# Fitting a Minibinder to a Winged Helix-Turn-Helix Domain

Let's begin with a tyrosine. It sits on a helix of our target, a winged helix-turn-helix domain-containing protein from Methylococcaceae, and offers both a ring to lean against and a hydroxyl for hydrogen bonding. Facing it is a 91-residue minibinder. Every structure and every change in binding here comes from a computer's assessment of predicted interfaces, and none is measured.

Here is the target: MVGHLCLDTTQQRILVYEEAFHLTSGEYKVLELLMLQTGKVVTKERIAQRLASDGEGISDNAVEIYIHRLRKRIERYGVMIRTVRGLGYLLVAAHD

And here is the starting binder: SSEEEEEEEEERKRLIYELGDAMDDIAEALSGGDEDIIDELIHNFAKGSEKSRKSADKAIEESAELLRSKGFSEEQIEKLVNAMRRVVAAR

Computed backbone of the complex, before any changes:
Amino acid sequence: MVGHLCLDTTQQRILVYEEAFHLTSGEYKVLELLMLQTGKVVTKERIAQRLASDGEGISDNAVEIYIHRLRKRIERYGVMIRTVRGLGYLLVAAHD
Amino acid sequence: SSEEEEEEEEERKRLIYELGDAMDDIAEALSGGDEDIIDELIHNFAKGSEKSRKSADKAIEESAELLRSKGFSEEQIEKLVNAMRRVVAAR
């Protein structure tokens, strides 16, 4: 659990206050990765690999769109996604 | 030049945010039924827009056709298409 978010790996979803948080498959993959690595930088390349099928790349613009949409929707739940310029992103609790 | 690079990056981020907001509007209209369309829109746009001007235009057209096939209004489609074109033009 980070802030008010809870990762449910059994059902492959995120919960907020015991309710399912509505995410696309790609959004879940990104947020799951950030939550599993809470407090550690996850590179843009690592996020792109998580979103891609084998042998296909996903651009930095795609990663940035996912991050923007997620940041807007989770910020109110006691977490934030920080950008580490030139490297990637990390998820932290808002009070850390 | 450092200030110019920061201003260009801020403008690019602003355009990416506008595209993300347009995709939020599409997601709301889906009512949880076919949410993976959003993933497809993002992936098609990102893949096409990095290869060539022609590939970017084709990816935008394919996104519009996908939304038409799902019954979206031309107004909703135009909003997304315009946001995509702005990101492409800023490169």

That tyrosine is the target's Tyr66. The binder's second helix meets it and the region around Thr24 and Ser25, while the first helix lies along the target's Asn61, Glu64, Ile65, His68, Arg69 and Lys72. Mutations are always in the binder, and each variant is built on the current lead, the best design so far.

## 1. Asp36 to Arg and Asp39 to Leu

As a result of these mutations, a great deal of predicted affinity is lost, and the binder cannot be placed reliably. Both aspartates, on the second helix, hydrogen-bond to the target's Ser25 backbone, and Asp39 also reaches Thr24, Gly26 and Tyr66. Neither replacement can accept hydrogen bonds as a carboxylate does, which probably undoes this anchor.

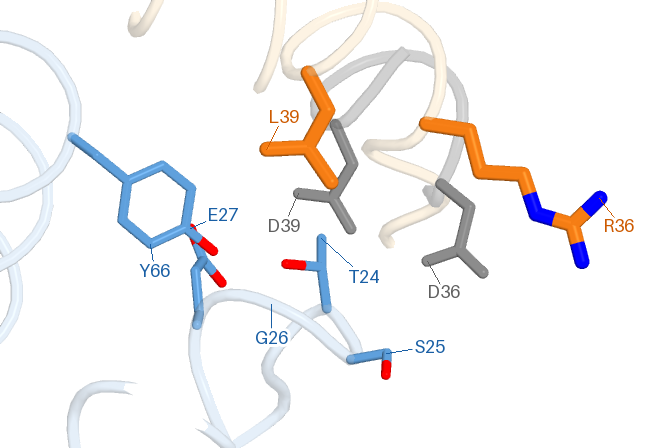
Asp36 to Arg and Asp39 to Leu near Thr24, Ser25, Gly26 and Tyr66, with old side chains gray, new ones orange and target residues blue. These views use one predicted model apiece and draw its polar contacts as dashes; the text goes by what most predictions agree on, which may be fewer bonds.

## 2. Ile16 to Val and Glu35 to Asn

Against the target, this variant is predicted to perform on par with the current lead, still our starting design. On the first helix, valine covers the target's Asn61, Glu64 and Ile65 just as isoleucine does. On the second, asparagine preserves the hydrogen bond to the target's His22. We carry neither forward.

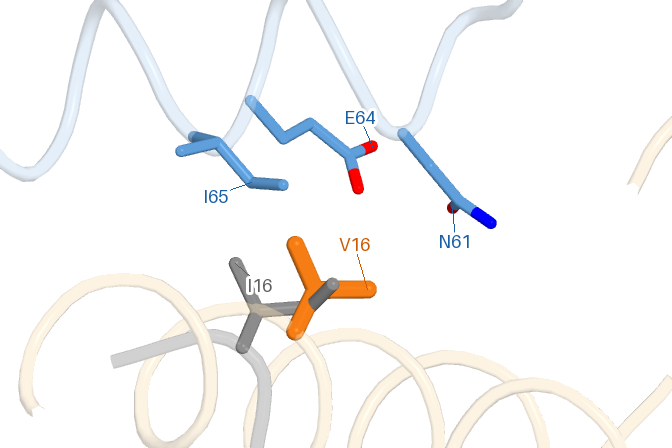
Ile16 to Val beside the target's Asn61, Glu64 and Ile65.

## 3. Arg12 to Glu and Tyr17 to Asn

This first-helix pair, compared with the current lead, is predicted to preserve affinity. Position 12 gives up a salt bridge to the target's Glu64 and a hydrogen bond to Asn61. But Asn17 adds a hydrogen bond to the target's His68, and the binder's Glu9 finds a salt bridge with Arg85. The changes may cancel, and the lead stands.

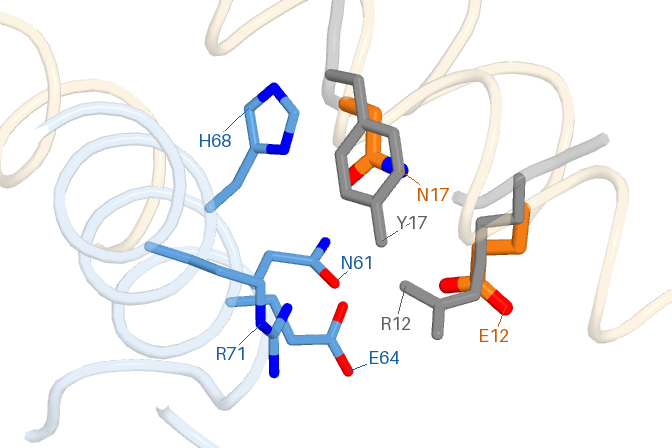
Arg12 to Glu and Tyr17 to Asn near the target's Asn61, Glu64 and His68.

## 4. Glu6 to Phe and Asp36 to Glu

With these mutations, predicted affinity is gained. Glu36 loses the hydrogen bond to the target's Ser25 side chain, but keeps the one to its backbone and now rests against Thr24. Phe6, early in the first helix, just grazes the target's Arg85, where glutamate had no lasting partner. We cannot divide the credit, and both enter the new lead.

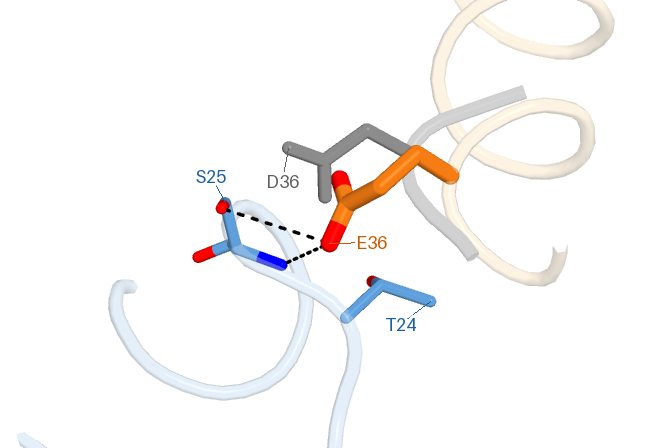
Asp36 to Glu beside the target's Thr24 and Ser25.

## 5. Leu19 to Glu and Met23 to Phe

In the model, this variant performs worse than the current lead. Leu19 lies against the target's Ile65, and glutamate abandons that hydrophobic contact. A turn along the first helix, Phe23 spreads over the target's Asn61, Glu64, Ile65 and His68, where methionine touched only lightly. The binder shifts, and its Arg12 loses the bond to Asn61. A bigger footprint at one position need not help the whole.

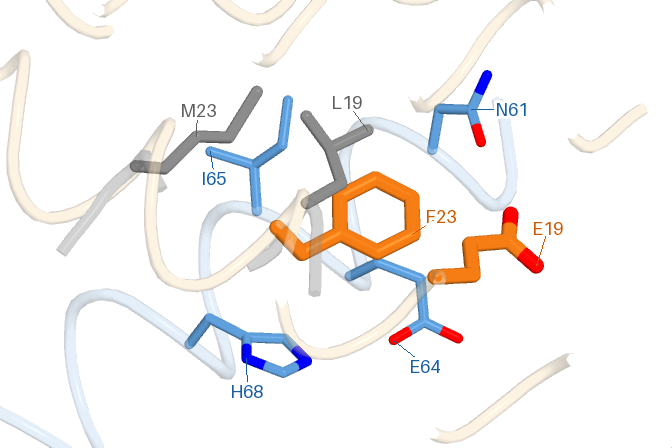
Leu19 to Glu and Met23 to Phe near the target's Asn61, Glu64, Ile65 and His68, with the old binder overlaid on the new pose.

## 6. Asp39 to Glu and Glu50 to Met

These second-helix mutations are predicted to reduce affinity. Glu39 retains bonds to the target's Thr24, Gly26 and Tyr66, but both it and the binder's Glu36 lose the Ser25 backbone. One extra methylene may be too much here. Met50, meanwhile, trades a hydrogen bond to the target's Asn61 for more contact along the Gly57 to Ser59 loop, so either change could be responsible.

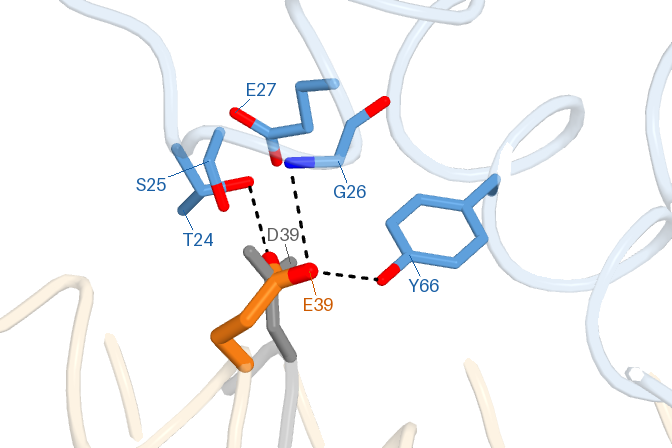
Asp39 to Glu among the target's Thr24, Ser25, Gly26 and Tyr66.

## 7. Glu36 to Val and Ile42 to Ser

Here predicted affinity falls steeply, and no dependable binding arrangement emerges. The binder's Ile42 nestles among the target's Ala62, Ile65 and Tyr66, and a small, polar serine would leave that patch poorly covered. Valine at 36 also removes the carboxylate facing Ser25. Either loss could matter.

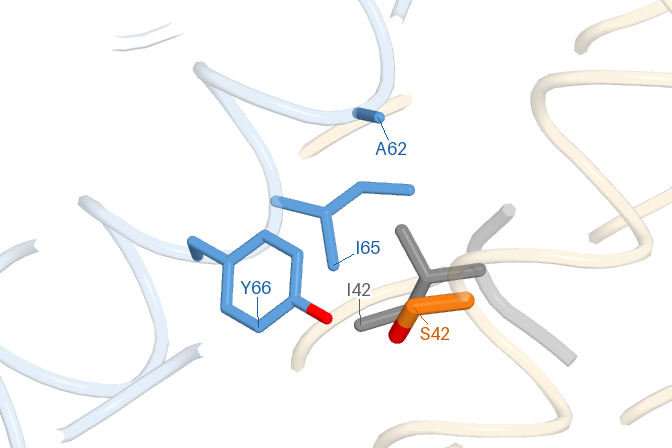
Ile42 to Ser beside the target's Ala62, Ile65 and Tyr66.

## 8. Met23 to Leu and His43 to Leu

Against the target, this variant is predicted to outperform the current lead. Leu23 settles more firmly against the target's Arg69. Leu43 surrenders histidine's hydrogen bond to Tyr66 and only brushes Leu51, Ile58, Ala62 and Tyr66. Farther along, though, the binder's Ala46 gains a backbone-to-backbone hydrogen bond with Ser59, and its Lys47 and Glu50 meet Ile58. The second helix may simply sit better on this loop. Both leucines join the lead.

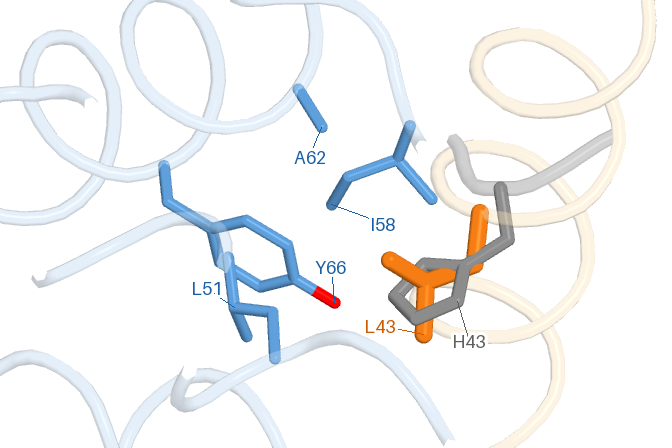
His43 to Leu among the target's Leu51, Ile58, Ala62 and Tyr66.

## 9. Gly20 to Tyr and Lys47 to Phe

Compared with the current lead, this pair is predicted to reduce affinity sharply. Phe47 still touches the target's Glu56 and Ile58, but cannot form lysine's salt bridge with Glu56. Tyr20 puts a ring against the target's Ile65 and His68, where glycine had no side chain at all. The binder's Arg12 and Ile16 both let go of Asn61, suggesting that the bulk displaces the first helix.

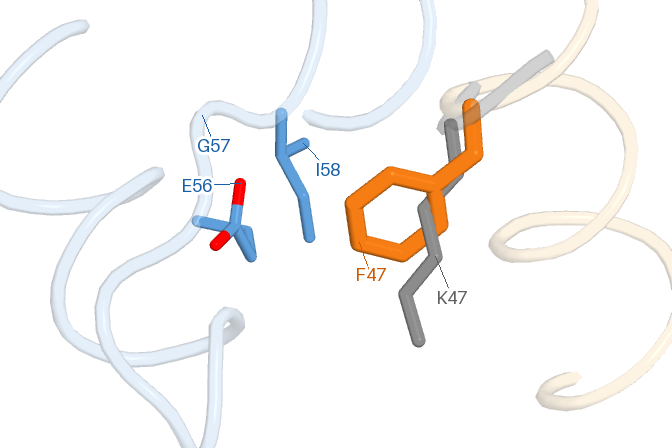
Lys47 to Phe beside the target's Glu56, Gly57 and Ile58.

## 10. Ala46 to Phe and Lys47 to Arg

As a result of these mutations, predicted affinity is neither gained nor lost. Arg47 maintains the salt bridge to the target's Glu56. Phe46 extends across Ser59, Asn61, Ala62 and Ile65, but gives up alanine's contact with Ile58 and its backbone bond to Ser59. That looks like an even trade, and the lead is unchanged.

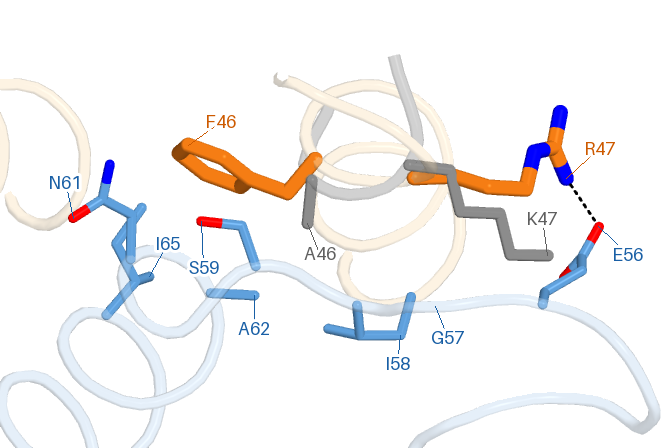
Ala46 to Phe and Lys47 to Arg near the target's Glu56, Ile58, Ser59, Asn61, Ala62 and Ile65.

## 11. Ala46 to Phe and Ser55 to Arg

This variant is computed to perform on par with the current lead. Position 55, on the third helix, has no consistent target contact before or after. Phe46 covers the same surface as before and this time keeps the backbone bond to the target's Ser59. The ring seems tolerated without adding much, and neither mutation is kept.

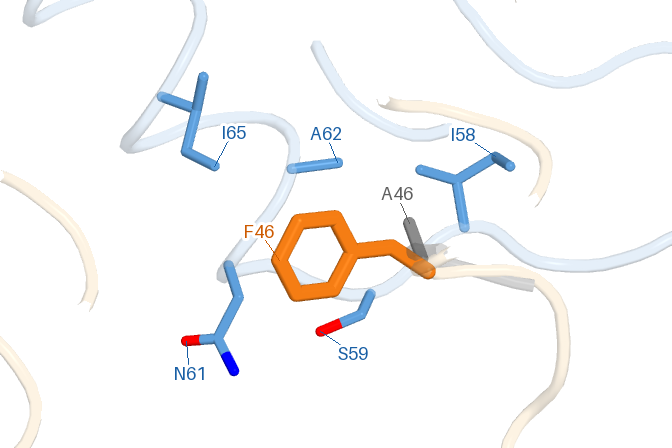
Ala46 to Phe near the target's Ile58, Ser59, Asn61, Ala62 and Ile65.

## 12. Gly32 to Pro and Lys47 to Arg

Together, these mutations are predicted to enhance affinity. Arg47 lies against the target's Glu56 and keeps the salt bridge, though it leaves Ile58. Position 32, in the loop between the first two helices, has no stable target contact as either residue. Proline might stiffen that loop, but the contacts do not explain the gain. Both go into the new lead.

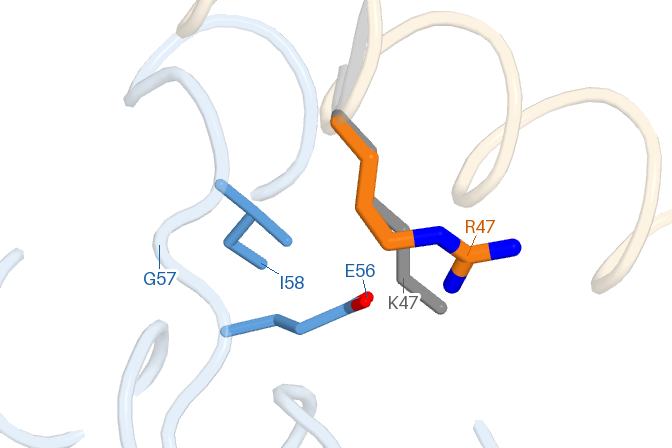
Lys47 to Arg beside the target's Glu56, Gly57 and Ile58.

## 13. Phe6 to Trp and Ile16 to Val

With this pair, modelled affinity stays about where it is. Tryptophan skims the target's Arg85 just as phenylalanine does. Val16 holds on to Asn61 and Glu64, though it now falls short of Ile65. Once again the smaller branched residue appears acceptable, and we keep the lead.

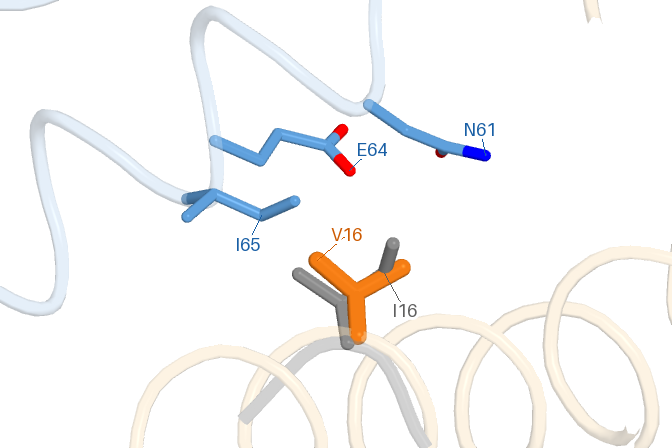
Ile16 to Val facing the target's Asn61, Glu64 and Ile65.

## 14. Tyr17 to His and Arg47 to Lys

In the prediction, this variant does worse than the current lead. His17 keeps tyrosine's contact and backbone hydrogen bond with the target's His68, and Lys47 still pairs with Glu56. The visible losses are next door, where the binder's Ala46 loses its backbone bond to Ser59 and its Glu50 leaves Ile58. Earlier leads have both contacts with lysine at 47, so we cannot simply blame lysine.

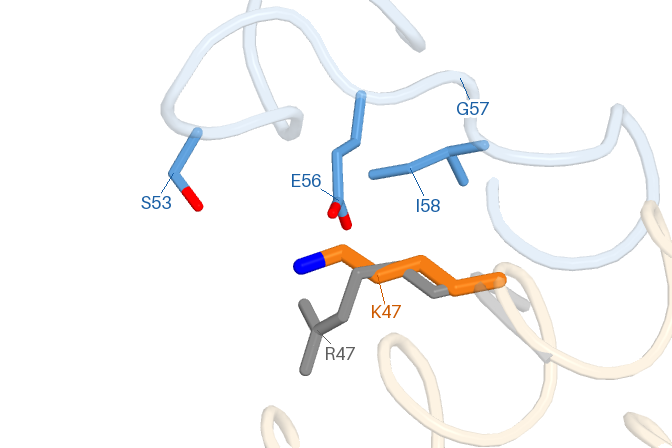
Arg47 to Lys near the target's Glu56, Gly57 and Ile58.

## 15. Arg12 to Asn and Asp21 to Tyr

These first-helix mutations are expected to reduce affinity. Asn12 no longer engages the target's Asn61 or Glu64. Tyr21 leans on His68 and Lys72, but without aspartate's hydrogen bond to the former or salt bridge to the latter, and the binder's Tyr17 loses its backbone bond to His68. Since reversing the charge at 12 is tolerated in variant 3, position 21 is the likelier cause, though it is not isolated.

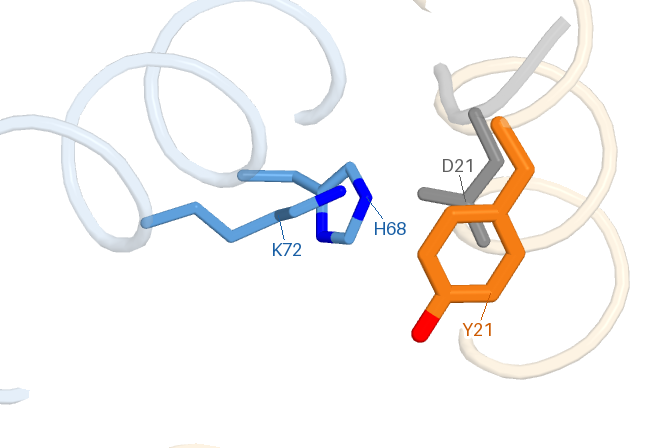
Asp21 to Tyr beside the target's His68 and Lys72.

## 16. Asp24 to Ser and Ala46 to Asn

As a result of these mutations, predicted affinity is lost. The binder's Asp24 forms salt bridges with the target's Arg69 and Lys72, while serine manages only a hydrogen bond to Arg69. Asn46 hydrogen-bonds to Gly57 and Ser59, but both it and the binder's Glu50 leave Ile58. The new polar contacts apparently do not repay the lost charge pairing and packing.

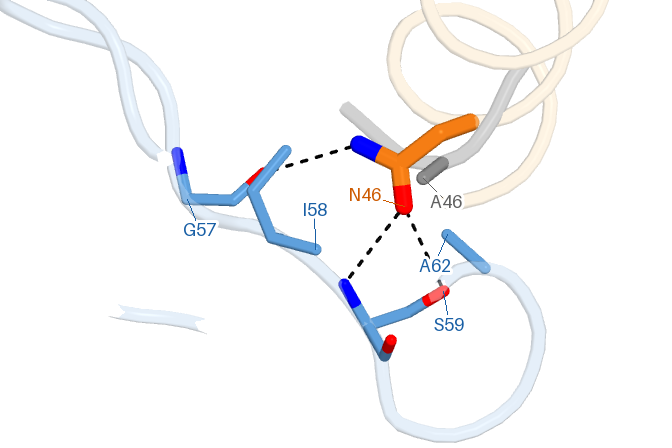
Ala46 to Asn near the target's Gly57, Ile58, Ser59 and Ala62.

## 17. Glu35 to Ser and Leu43 to Lys

Against the target, this variant is predicted to fall behind the current lead. Position 35 is in only faint contact with the target's Thr24 either way. Lys43 hydrogen-bonds to the Leu51 backbone and meets Ile58, but brings a positive charge near the target's Lys29. The binder's Ala46 and Glu50 also lose contacts with the Gly57 to Ser59 loop, so a charge may sit badly in this largely nonpolar spot.

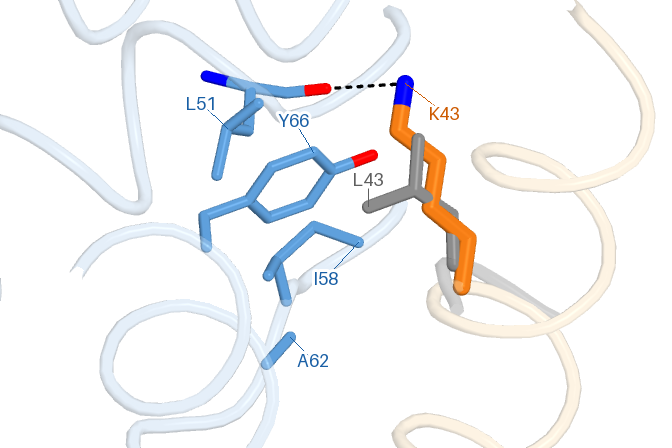
Leu43 to Lys among the target's Leu51, Ile58, Ala62 and Tyr66.

## 18. Gly20 to Lys and Glu35 to Asn

Compared with the current lead, this pair is predicted to weaken binding. Asn35 stays at the fringe of the target's Thr24. Lys20 presses against His68, while the binder's Ile16 loses Glu64 and Ile65 and its Tyr17 loses the backbone bond to His68. As with tyrosine, a large side chain at 20 seems to unsettle its neighbours.

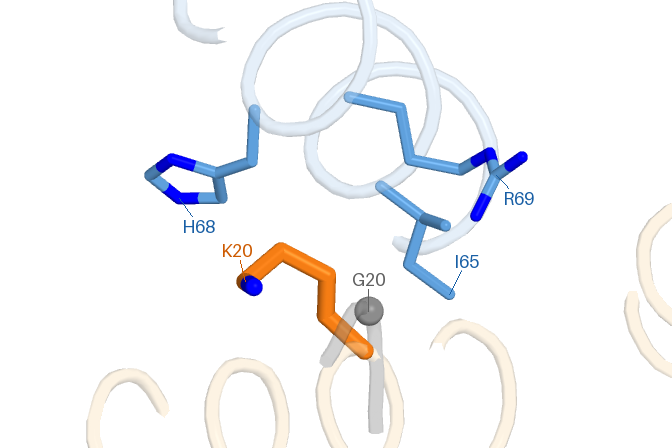
Gly20 to Lys near the target's Ile65, His68 and Arg69.

## What this target wants

Variant 12 is the best design overall, with a confidently modelled interface and predicted binding far better than at the start. It carries Phe6, Leu23, Pro32, Glu36, Leu43 and Arg47.

Here is its sequence: SSEEEFEEEEERKRLIYELGDALDDIAEALSPGDEEIIDELILNFARGSEKSRKSADKAIEESAELLRSKGFSEEQIEKLVNAMRRVVAAR

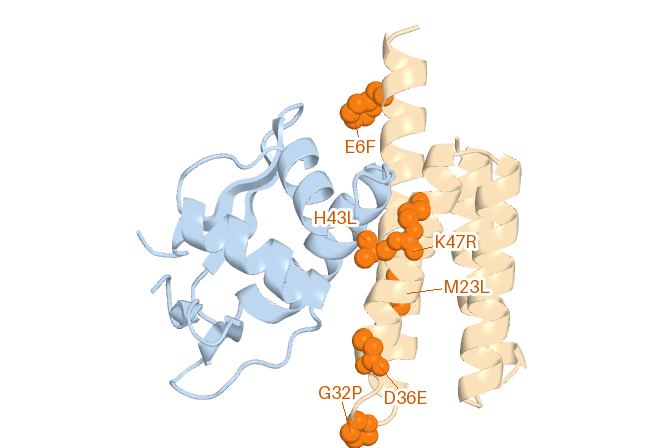
The final complex, with the target pale blue, the binder pale orange and side chains that differ from the start as orange spheres.

Mutations always come in pairs here, so preferences at single positions are inferences. On the binder's second helix, the predictions favor Asp39 for the target's Thr24, Ser25, Gly26 and Tyr66, with an acid at 36, although Glu36 is not among the final model's contacts. They favor hydrophobic Ile42 against Ala62, Ile65 and Tyr66, and leucine at 43. At the target's loop, they favor a positive residue at 47 for Glu56, with Ala46 and Glu50 close to Ile58.

On the first helix, they favor isoleucine or valine at 16, leucine at 19 and 23, and glycine at 20, where the helix passes close to the target. Asp21 and Asp24 supply the negative charge that suits the target's His68, Arg69 and Lys72.

The predictions argue against removing those acids, crowding position 20, or putting polar side chains at 19 and 42 or lysine at 43. What they favor is a binder that covers the hydrophobic centre around Ile65 and Tyr66 and matches the charges and hydrogen bonds around its rim.